Researcher: The starting design is a 65-residue minibinder against toxin YoeB from Candidatus Daviesbacteria.

Target: MNLDPLRPKTVKYLQNHNLTTKFEKQVELLLRDFRHPGLHNELLEPKEFGVRSFRINRSYRALFIYDQDMDTIRIVKITKHYQ

Starting design: MPDLSKMTDEELGEEAEKRFGEEGRLAFEFLRSLSDDELAVIADRIKPIAARNPEFYAEFRRRRQ

The two are predicted to dock like this:
Amino acid sequence: MNLDPLRPKTVKYLQNHNLTTKFEKQVELLLRDFRHPGLHNELLEPKEFGVRSFRINRSYRALFIYDQDMDTIRIVKITKHYQ
Amino acid sequence: MPDLSKMTDEELGEEAEKRFGEEGRLAFEFLRSLSDDELAVIADRIKPIAARNPEFYAEFRRRRQ
């Protein structure tokens, strides 16, 4: 399981909110243990899109998909409380 | 056909729910919350829905912030 390279806007957002180090730690955990309870990995509505969220810290989440064909995590956006 | 472009956000959501059910409304409101760059990440997951509902998809996409 691999992480698709982050888009420049996503990298900048993480930097601007001081999330880069914590995001990297949580992604490393996700790639090693997709169901680790500390991630709070949740399938979002509408379920047909297969979009999930994981916790970065108390205030921020990453929305992502798992591309099964490529065995790849792709980040959609970083959001405060996945709003 | 009603003119979707003249509806408020609430009216558009109610029309989507009327035509496609609650899950349909949630789907279009989620897509509205994404920028073009973010939509591109899930493009393959959107295509079937957009094809079935091109008028609604176009209007929800137009209202993105």

How does it sit?

Modeller: Every structure and binding effect here is computed rather than measured. The binder's second helix lays Ala27, Phe30 and Leu31 against target Phe49, with Ala27 and Phe30 also reaching Pro46. Its third helix sets Glu38, Val41 and Ile42 along target strands bearing Ile65, Arg74, Val76 and Lys77. Binder Arg45 hydrogen-bonds to the target backbone, and binder Asp37 pairs with target Lys9.

Researcher: Does Glu38→Leu/Ile49→Val in the binder improve affinity?

Modeller: No, predicted affinity falls sharply. In the starting design, our reference, Glu38 rests on target Val76 and Lys77, and Ile49 on target Glu48 and Phe49. Removing a charge near lysine and trimming a hydrophobic side chain could both hurt, but the candidate has no reliable pose to inspect.

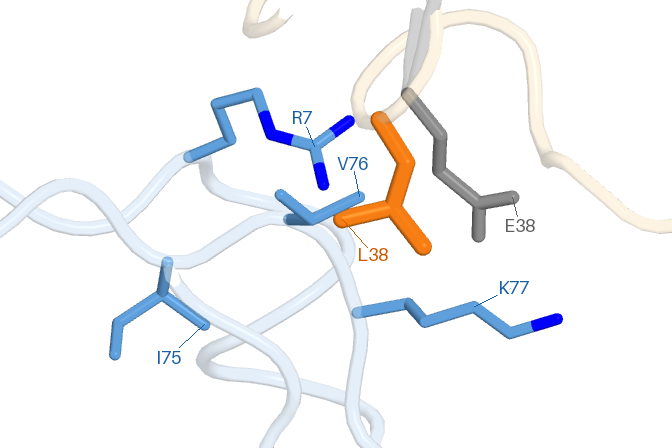
Glu38→Leu overlaid on the earlier pose near target Val76 and Lys77, with the old side chain gray, the new orange and target residues blue. Here and below, any dashes link polar atoms that lie close in one sampled model; the text goes by what most predictions agree on, which may be fewer bonds.

Researcher: Leu26→Met/Glu38→Gln/Arg45→Glu binds about as well as the reference: true or false?

Modeller: False; it is predicted to bind far worse, again without a dependable pose. Leu26 only grazes the target, but Arg45 hydrogen-bonds to the backbone of target Phe49, Gly50 and Tyr66. Glutamate cannot donate those bonds, making it a suspect, though the mutations are not separated.

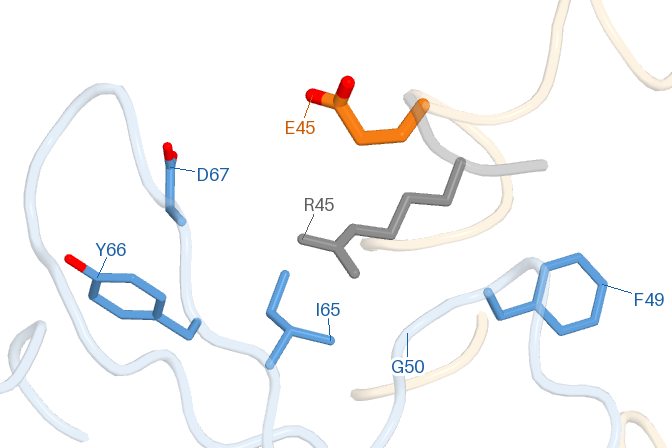
Arg45→Glu overlaid on the earlier pose near target Phe49, Gly50 and Tyr66.

Researcher: Tell me what Leu26→Lys/Ala27→Gln/Ala58→Glu does to affinity.

Modeller: It raises predicted affinity and becomes the reference. Gln27 keeps alanine's packing on target Pro46 and Phe49 and adds a hydrogen bond to Glu48, while binder Glu23 no longer crowds that same acid. Lys26 merely brushes target Pro46, and Glu58 lies off the interface. The new bond may help, but credit belongs to the trio.

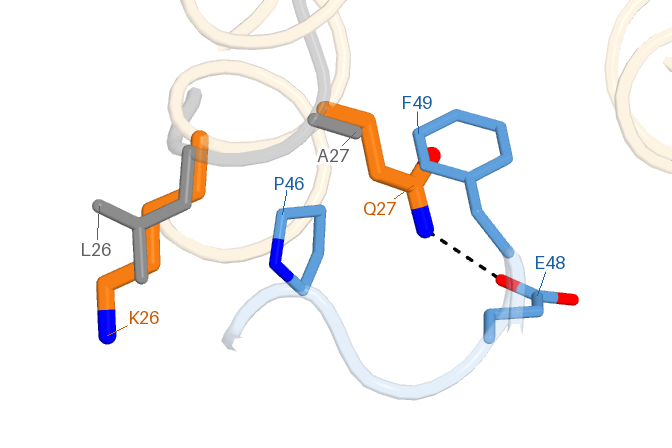
Ala27→Gln and Leu26→Lys beside target Pro46, Glu48 and Phe49.

Researcher: Is Phe30→Tyr/Leu34→Val/Arg52→Asp a gain?

Modeller: No, the predicted loss is large, and the pose becomes uncertain. Tyr30 would bring a hydroxyl to the nonpolar patch of target Pro46, Phe49 and Val51. Asp52 would replace a salt bridge to target Glu48 with like charges. Either might cost more than shortening Leu34, which hardly reaches the target.

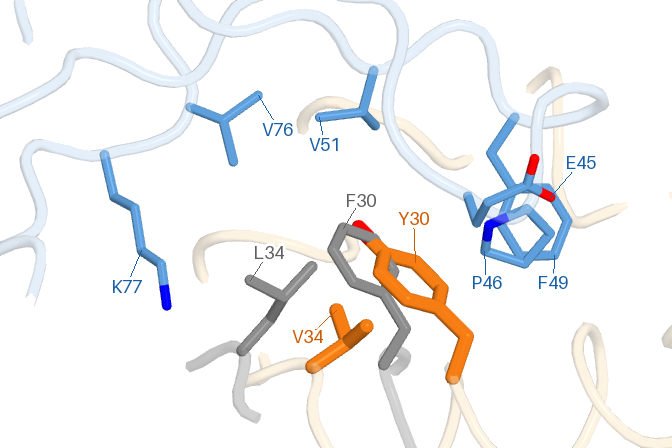
Phe30→Tyr and Leu34→Val with target Pro46, Phe49, Val51, Val76 and Lys77.

Researcher: Would Glu23→Arg/Leu31→Thr/Ile42→Phe bind about like the reference?

Modeller: No, it binds worse in the model. Arg23 turns repulsion near target Glu45 into a salt bridge with Glu48, and Phe42 packs more fully on target Phe49, Val51, Ile65 and Val76. However, Thr31 loses target Phe49, binder Arg45 loses target Ile65, and binder Ile49 loses target Glu48. The new contacts apparently fail to compensate.

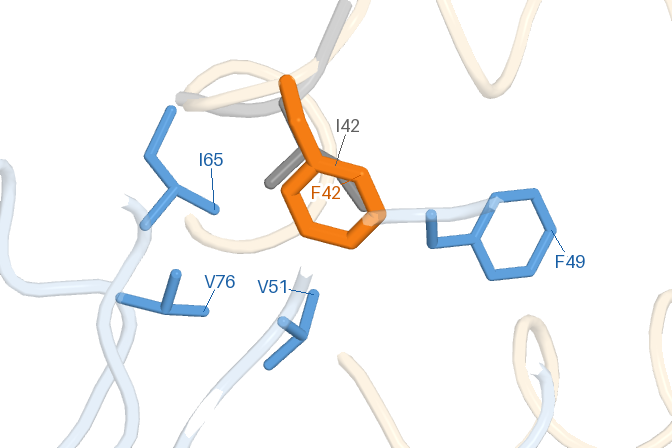
Ile42→Phe among target Phe49, Val51, Ile65 and Val76.

Researcher: What does Val41→Tyr/Ile46→Val do?

Modeller: It greatly lowers predicted affinity. Val41 sits on target Ile65 and Val76; tyrosine leaves Ile65, reaches Arg7, Arg74 and Ile75, and hydrogen-bonds to Asp4. Val46 nearly loses isoleucine's contact with target Phe49. Perhaps the added reach is a poor trade for snug hydrophobic packing.

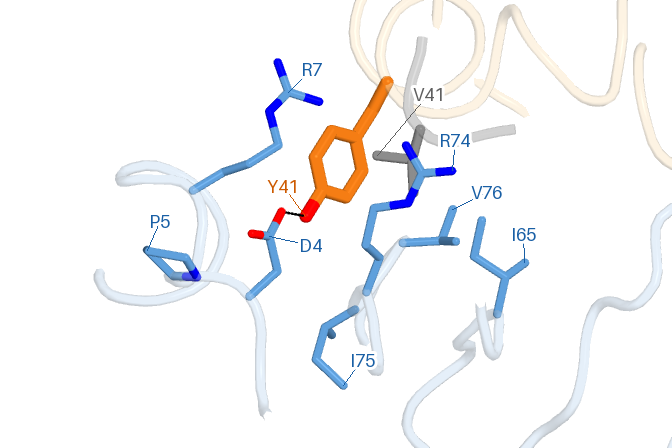
Val41→Tyr with target Asp4, Arg7, Ile65, Arg74 and Val76.

Researcher: Does Ala16→Leu/Gly24→Ala strengthen binding?

Modeller: Yes, predicted affinity improves, and both join the reference. Neither position steadily touches the target, and binder Ile46 even loses its packing on target Phe49, so contacts do not explain this. Alanine favors helices more than glycine, and leucine might fill out the binder's core, so a steadier fold is one possibility.

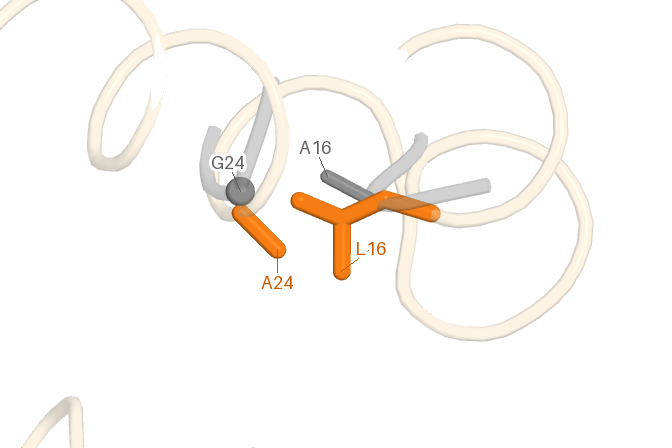
Ala16→Leu and Gly24→Ala, with no target residue near enough to draw.

Researcher: True or false: Leu31→Phe/Glu38→Ala leaves binding about the same.

Modeller: False; predicted binding is much weaker. Despite its size, Phe31 loses leucine's contact with target Phe49. Ala38 keeps target Val76 but no longer reaches Lys77. Both helices give up packing, which plausibly accounts for the drop.

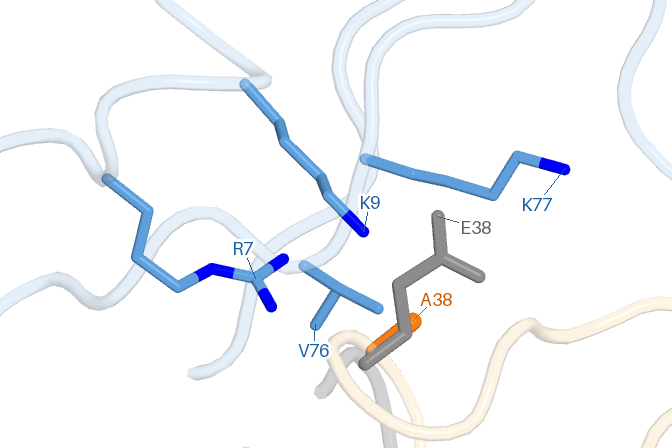
Glu38→Ala near target Val76 and Lys77.

Researcher: How does Phe30→Met/Ile42→Leu/Arg52→Lys affect affinity?

Modeller: It lowers it steeply in the prediction. Met30 keeps target Pro46 and Phe49 but trades Val51 for Leu44. Leu42 settles on target Val51 alone, where isoleucine lightly touched a wider patch. Lys52 loses the bridge to target Glu48. These look like conservative swaps, yet each alters the fit.

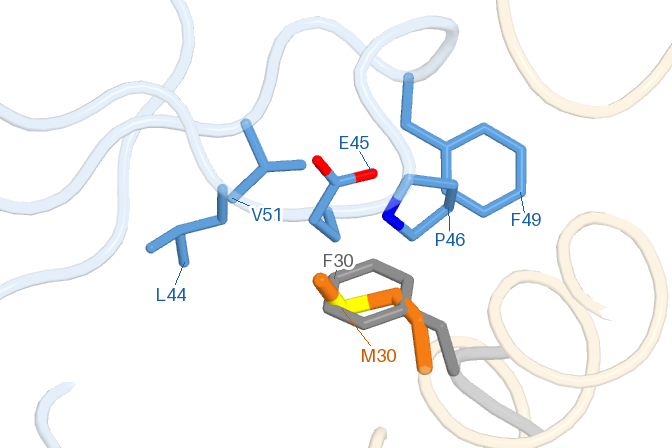
Phe30→Met near target Leu44, Pro46, Phe49 and Val51.

Researcher: Is Leu31→Phe/Ser35→Glu/Asp37→Asn an improvement?

Modeller: No, modelled affinity drops heavily. Glu35 gains a salt bridge to target Lys9, but neutral Asn37 gives up aspartate's bridges to Arg7 and Lys9, keeping its backbone hydrogen bond to Arg7. Phe31 again misses target Phe49, a recurring loss that casts suspicion on it.

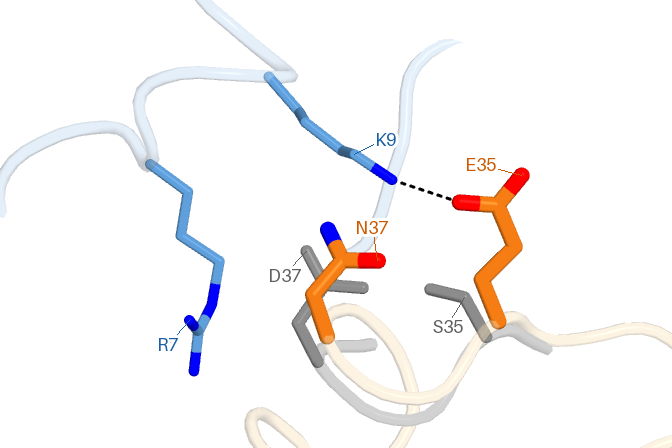
Asp37→Asn and Ser35→Glu beside target Arg7 and Lys9.

Researcher: Phe30→Trp/Glu38→Asp and the reference bind about equally: true or false?

Modeller: True, as predicted here, so the reference stays. Trp30 covers the same target Pro46, Phe49 and Val51, suggesting room for a larger ring. Asp38 leaves target Val76 and Lys77 to pair with Arg7 and Lys9, while binder Asp37 loses Lys9. These exchanges may roughly cancel.

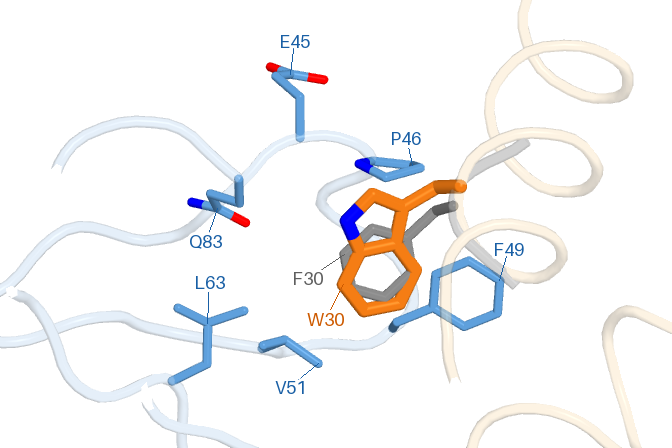
Phe30→Trp beside target Pro46, Phe49 and Val51.

Researcher: Tell me the effect of Lys26→Leu/Glu38→Asp.

Modeller: It lowers predicted affinity. Position 26 skims target Pro46 either way. Asp38 again pairs with target Arg7 and Lys9, keeping Val76 but losing Lys77. Since the previous candidate held level with Asp38, its partner mutation seems to matter; the contacts do not show why.

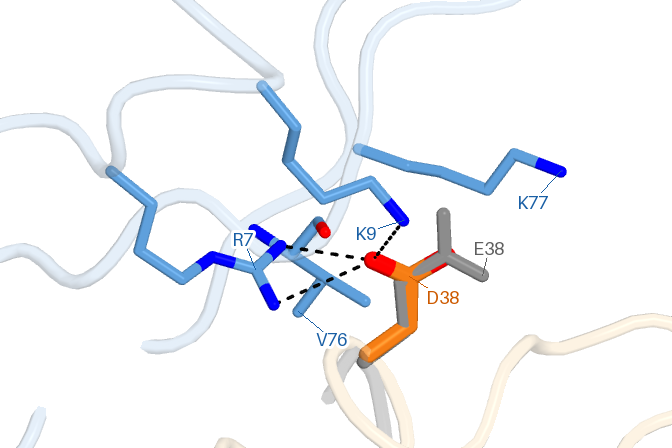
Glu38→Asp among target Arg7, Lys9, Val76 and Lys77.

Researcher: Does Ser35→Gln/Glu38→Gln gain affinity?

Modeller: No, computed affinity declines. Gln35, like serine, scarcely meets target Lys9, and Gln38 preserves the packing on Val76 and Lys77. But an acid disappears and binder Asp37 loses its bridge to target Lys9, suggesting that this basic region values charge as well as shape.

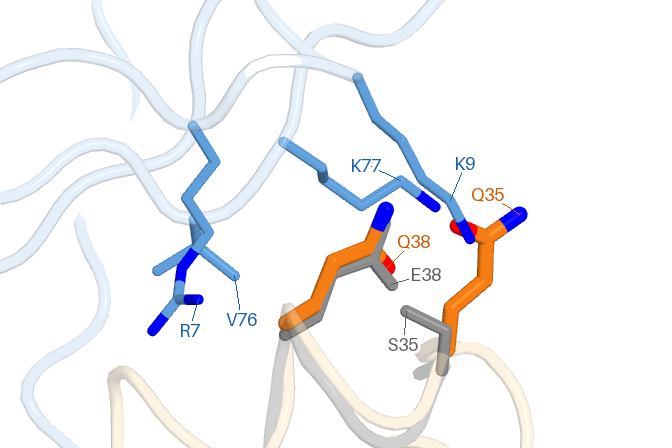
Glu38→Gln and Ser35→Gln near target Arg7, Lys9, Val76 and Lys77.

Researcher: Is Ile49→Phe/Tyr57→Phe about equal to the reference?

Modeller: No, it is predicted to bind better and becomes the reference. Binder Phe49 gives up isoleucine's contact with target Glu48 and packs on the target's own Phe49. Binder Val41 gains target Arg74, and binder Ile42 settles onto target Val51 and Ile65. Aromatic pairing may seat the helix better, though Phe57, away from the interface, could contribute.

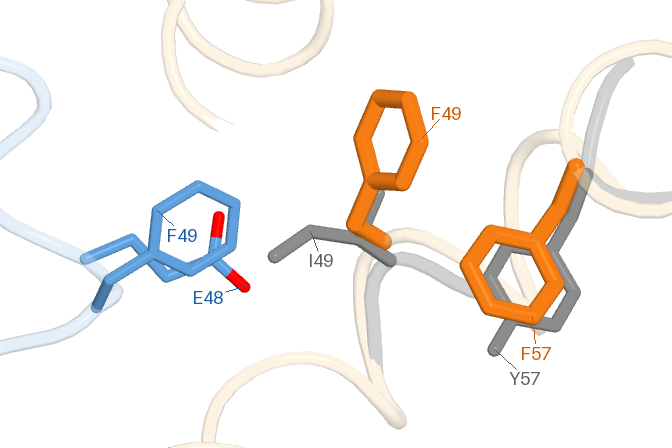
Ile49→Phe and Tyr57→Phe, with target Glu48 and Phe49.

Researcher: What happens with Gln27→Phe/Pro48→Lys?

Modeller: Predicted affinity falls a long way. Phe27 keeps target Pro46 and Phe49 but cannot hydrogen-bond to Glu48. Lys48 reaches target Phe49, yet binder Phe30 and Leu31 both lose that residue, and Phe30 also leaves target Pro46. The new ring may crowd its neighbors, or removing proline may reshape the helix.

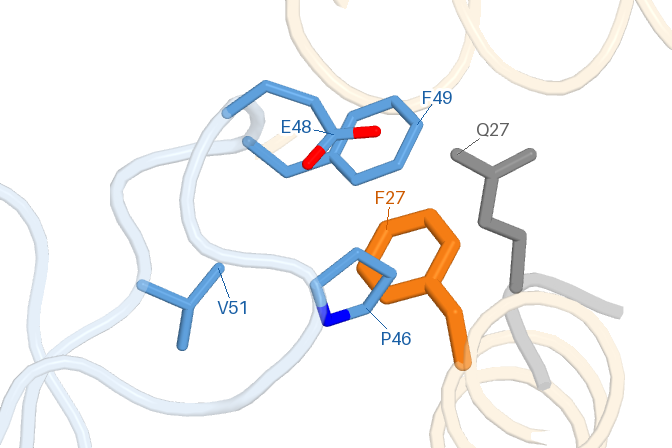
Gln27→Phe beside target Pro46, Glu48 and Phe49.

Researcher: Is Leu31→Ala/Phe49→Leu a gain?

Modeller: No, it is a large predicted loss. Ala31 no longer reaches target Phe49, and binder Leu49 only grazes it. Binder Ile46 regains contact there, apparently too little to replace packing from both helices.

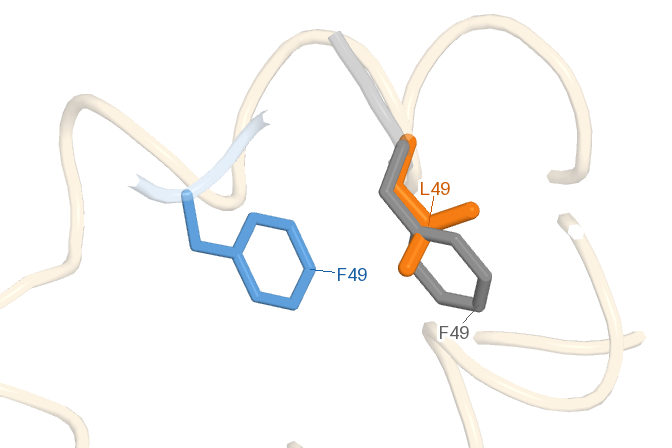
Binder Phe49→Leu beside target Phe49.

Researcher: True or false: Gln27→Ser/Arg52→Asn binds about like the reference.

Modeller: True in the model, and the reference is retained. Ser27 preserves both the packing on target Pro46 and Phe49 and the hydrogen bond to Glu48. Asn52 loses the salt bridge to target Glu48, so that bridge appears dispensable, at least in this combination.

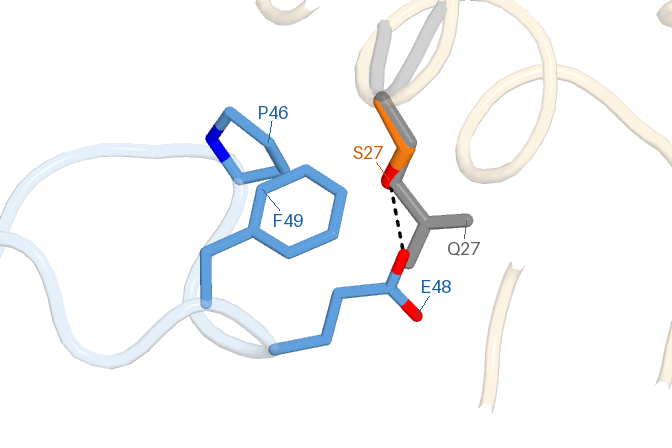
Gln27→Ser beside target Pro46, Glu48 and Phe49.

Researcher: What does Phe30→Trp/Glu38→Asp/Phe49→Ile do to affinity?

Modeller: It cuts predicted affinity sharply. Trp30 keeps its patch, Asp38 again turns to target Arg7 and Lys9, and Ile49 touches target Glu48 and Phe49, while binder Val41 loses target Arg74. The first two mutations were neutral together on an earlier reference, which points toward the lost ring at binder position 49 without proving it.

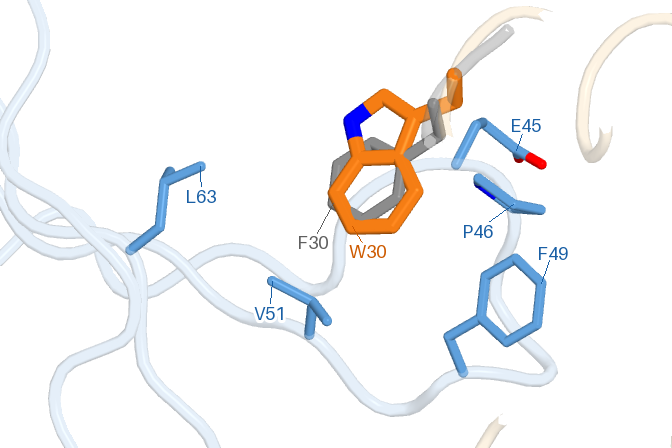
Phe30→Trp near target Pro46, Phe49, Val51 and Leu63.

Researcher: Does Ser33→Ile/Arg52→Lys improve binding?

Modeller: No, predicted binding weakens. Ile33 adds a backbone hydrogen bond with target Lys77, while Lys52 loses target Glu48. That bridge was expendable with Asn52, so shifts along the third helix may matter more: Asp37 swaps target Lys9 for Arg7, Val41 loses target Arg74, and Ile42 loses target Ile65.

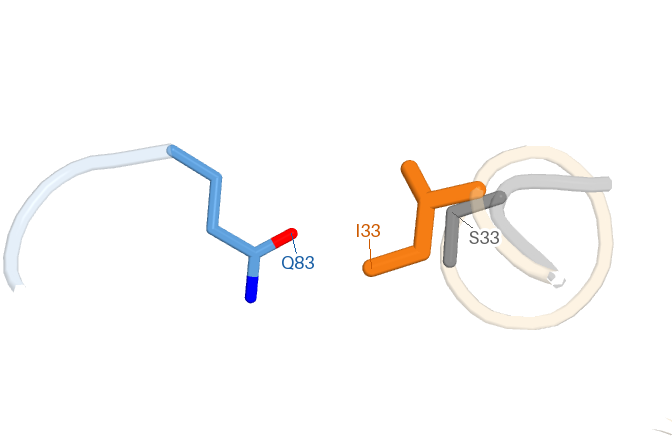
Ser33→Ile with target Gln83.

Researcher: Which design comes out best overall?

Modeller: The one carrying Ala16→Leu/Gly24→Ala/Leu26→Lys/Ala27→Gln/Ile49→Phe/Tyr57→Phe/Ala58→Glu. It is predicted to bind far better than the start, with a confidently modelled interface.

Final design: MPDLSKMTDEELGEELEKRFGEEARKQFEFLRSLSDDELAVIADRIKPFAARNPEFFEEFRRRRQ

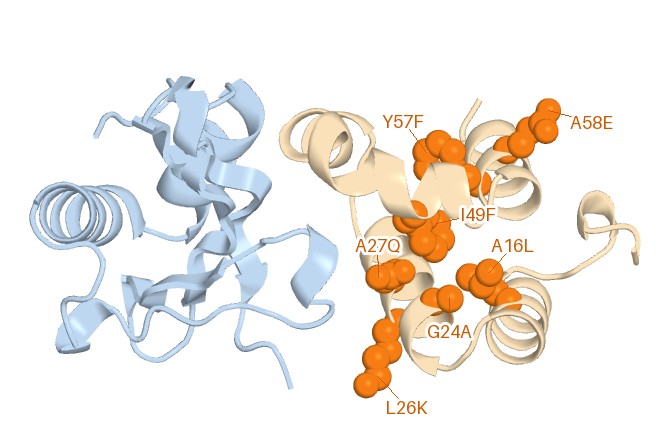
The final complex, target pale blue and binder pale orange, with side chains that differ from the start as orange spheres.

Researcher: What does this target want from a binder?

Modeller: The predictions favor surrounding target Phe49 with hydrophobic side chains: phenylalanine or perhaps tryptophan at binder position 30, leucine at 31 and phenylalanine at 49. Position 27 suits glutamine or serine, which both pack there and hydrogen-bond to target Glu48. Along the target's strands, they favor compact Val41 and Ile42, with Arg45 bonding to the backbone. Binder positions 37 and 38 suit acids facing target Arg7, Lys9 and Lys77, whereas Arg52 seems less essential.

Mutations always come in groups here, so single-position advice is inference. Still, the predictions argue against replacing Leu31, neutralizing those acids, reversing Arg45's charge, or putting bulky rings at 27, 41 or 42. Extra contacts often accompany weaker predicted binding when the existing packing is disturbed.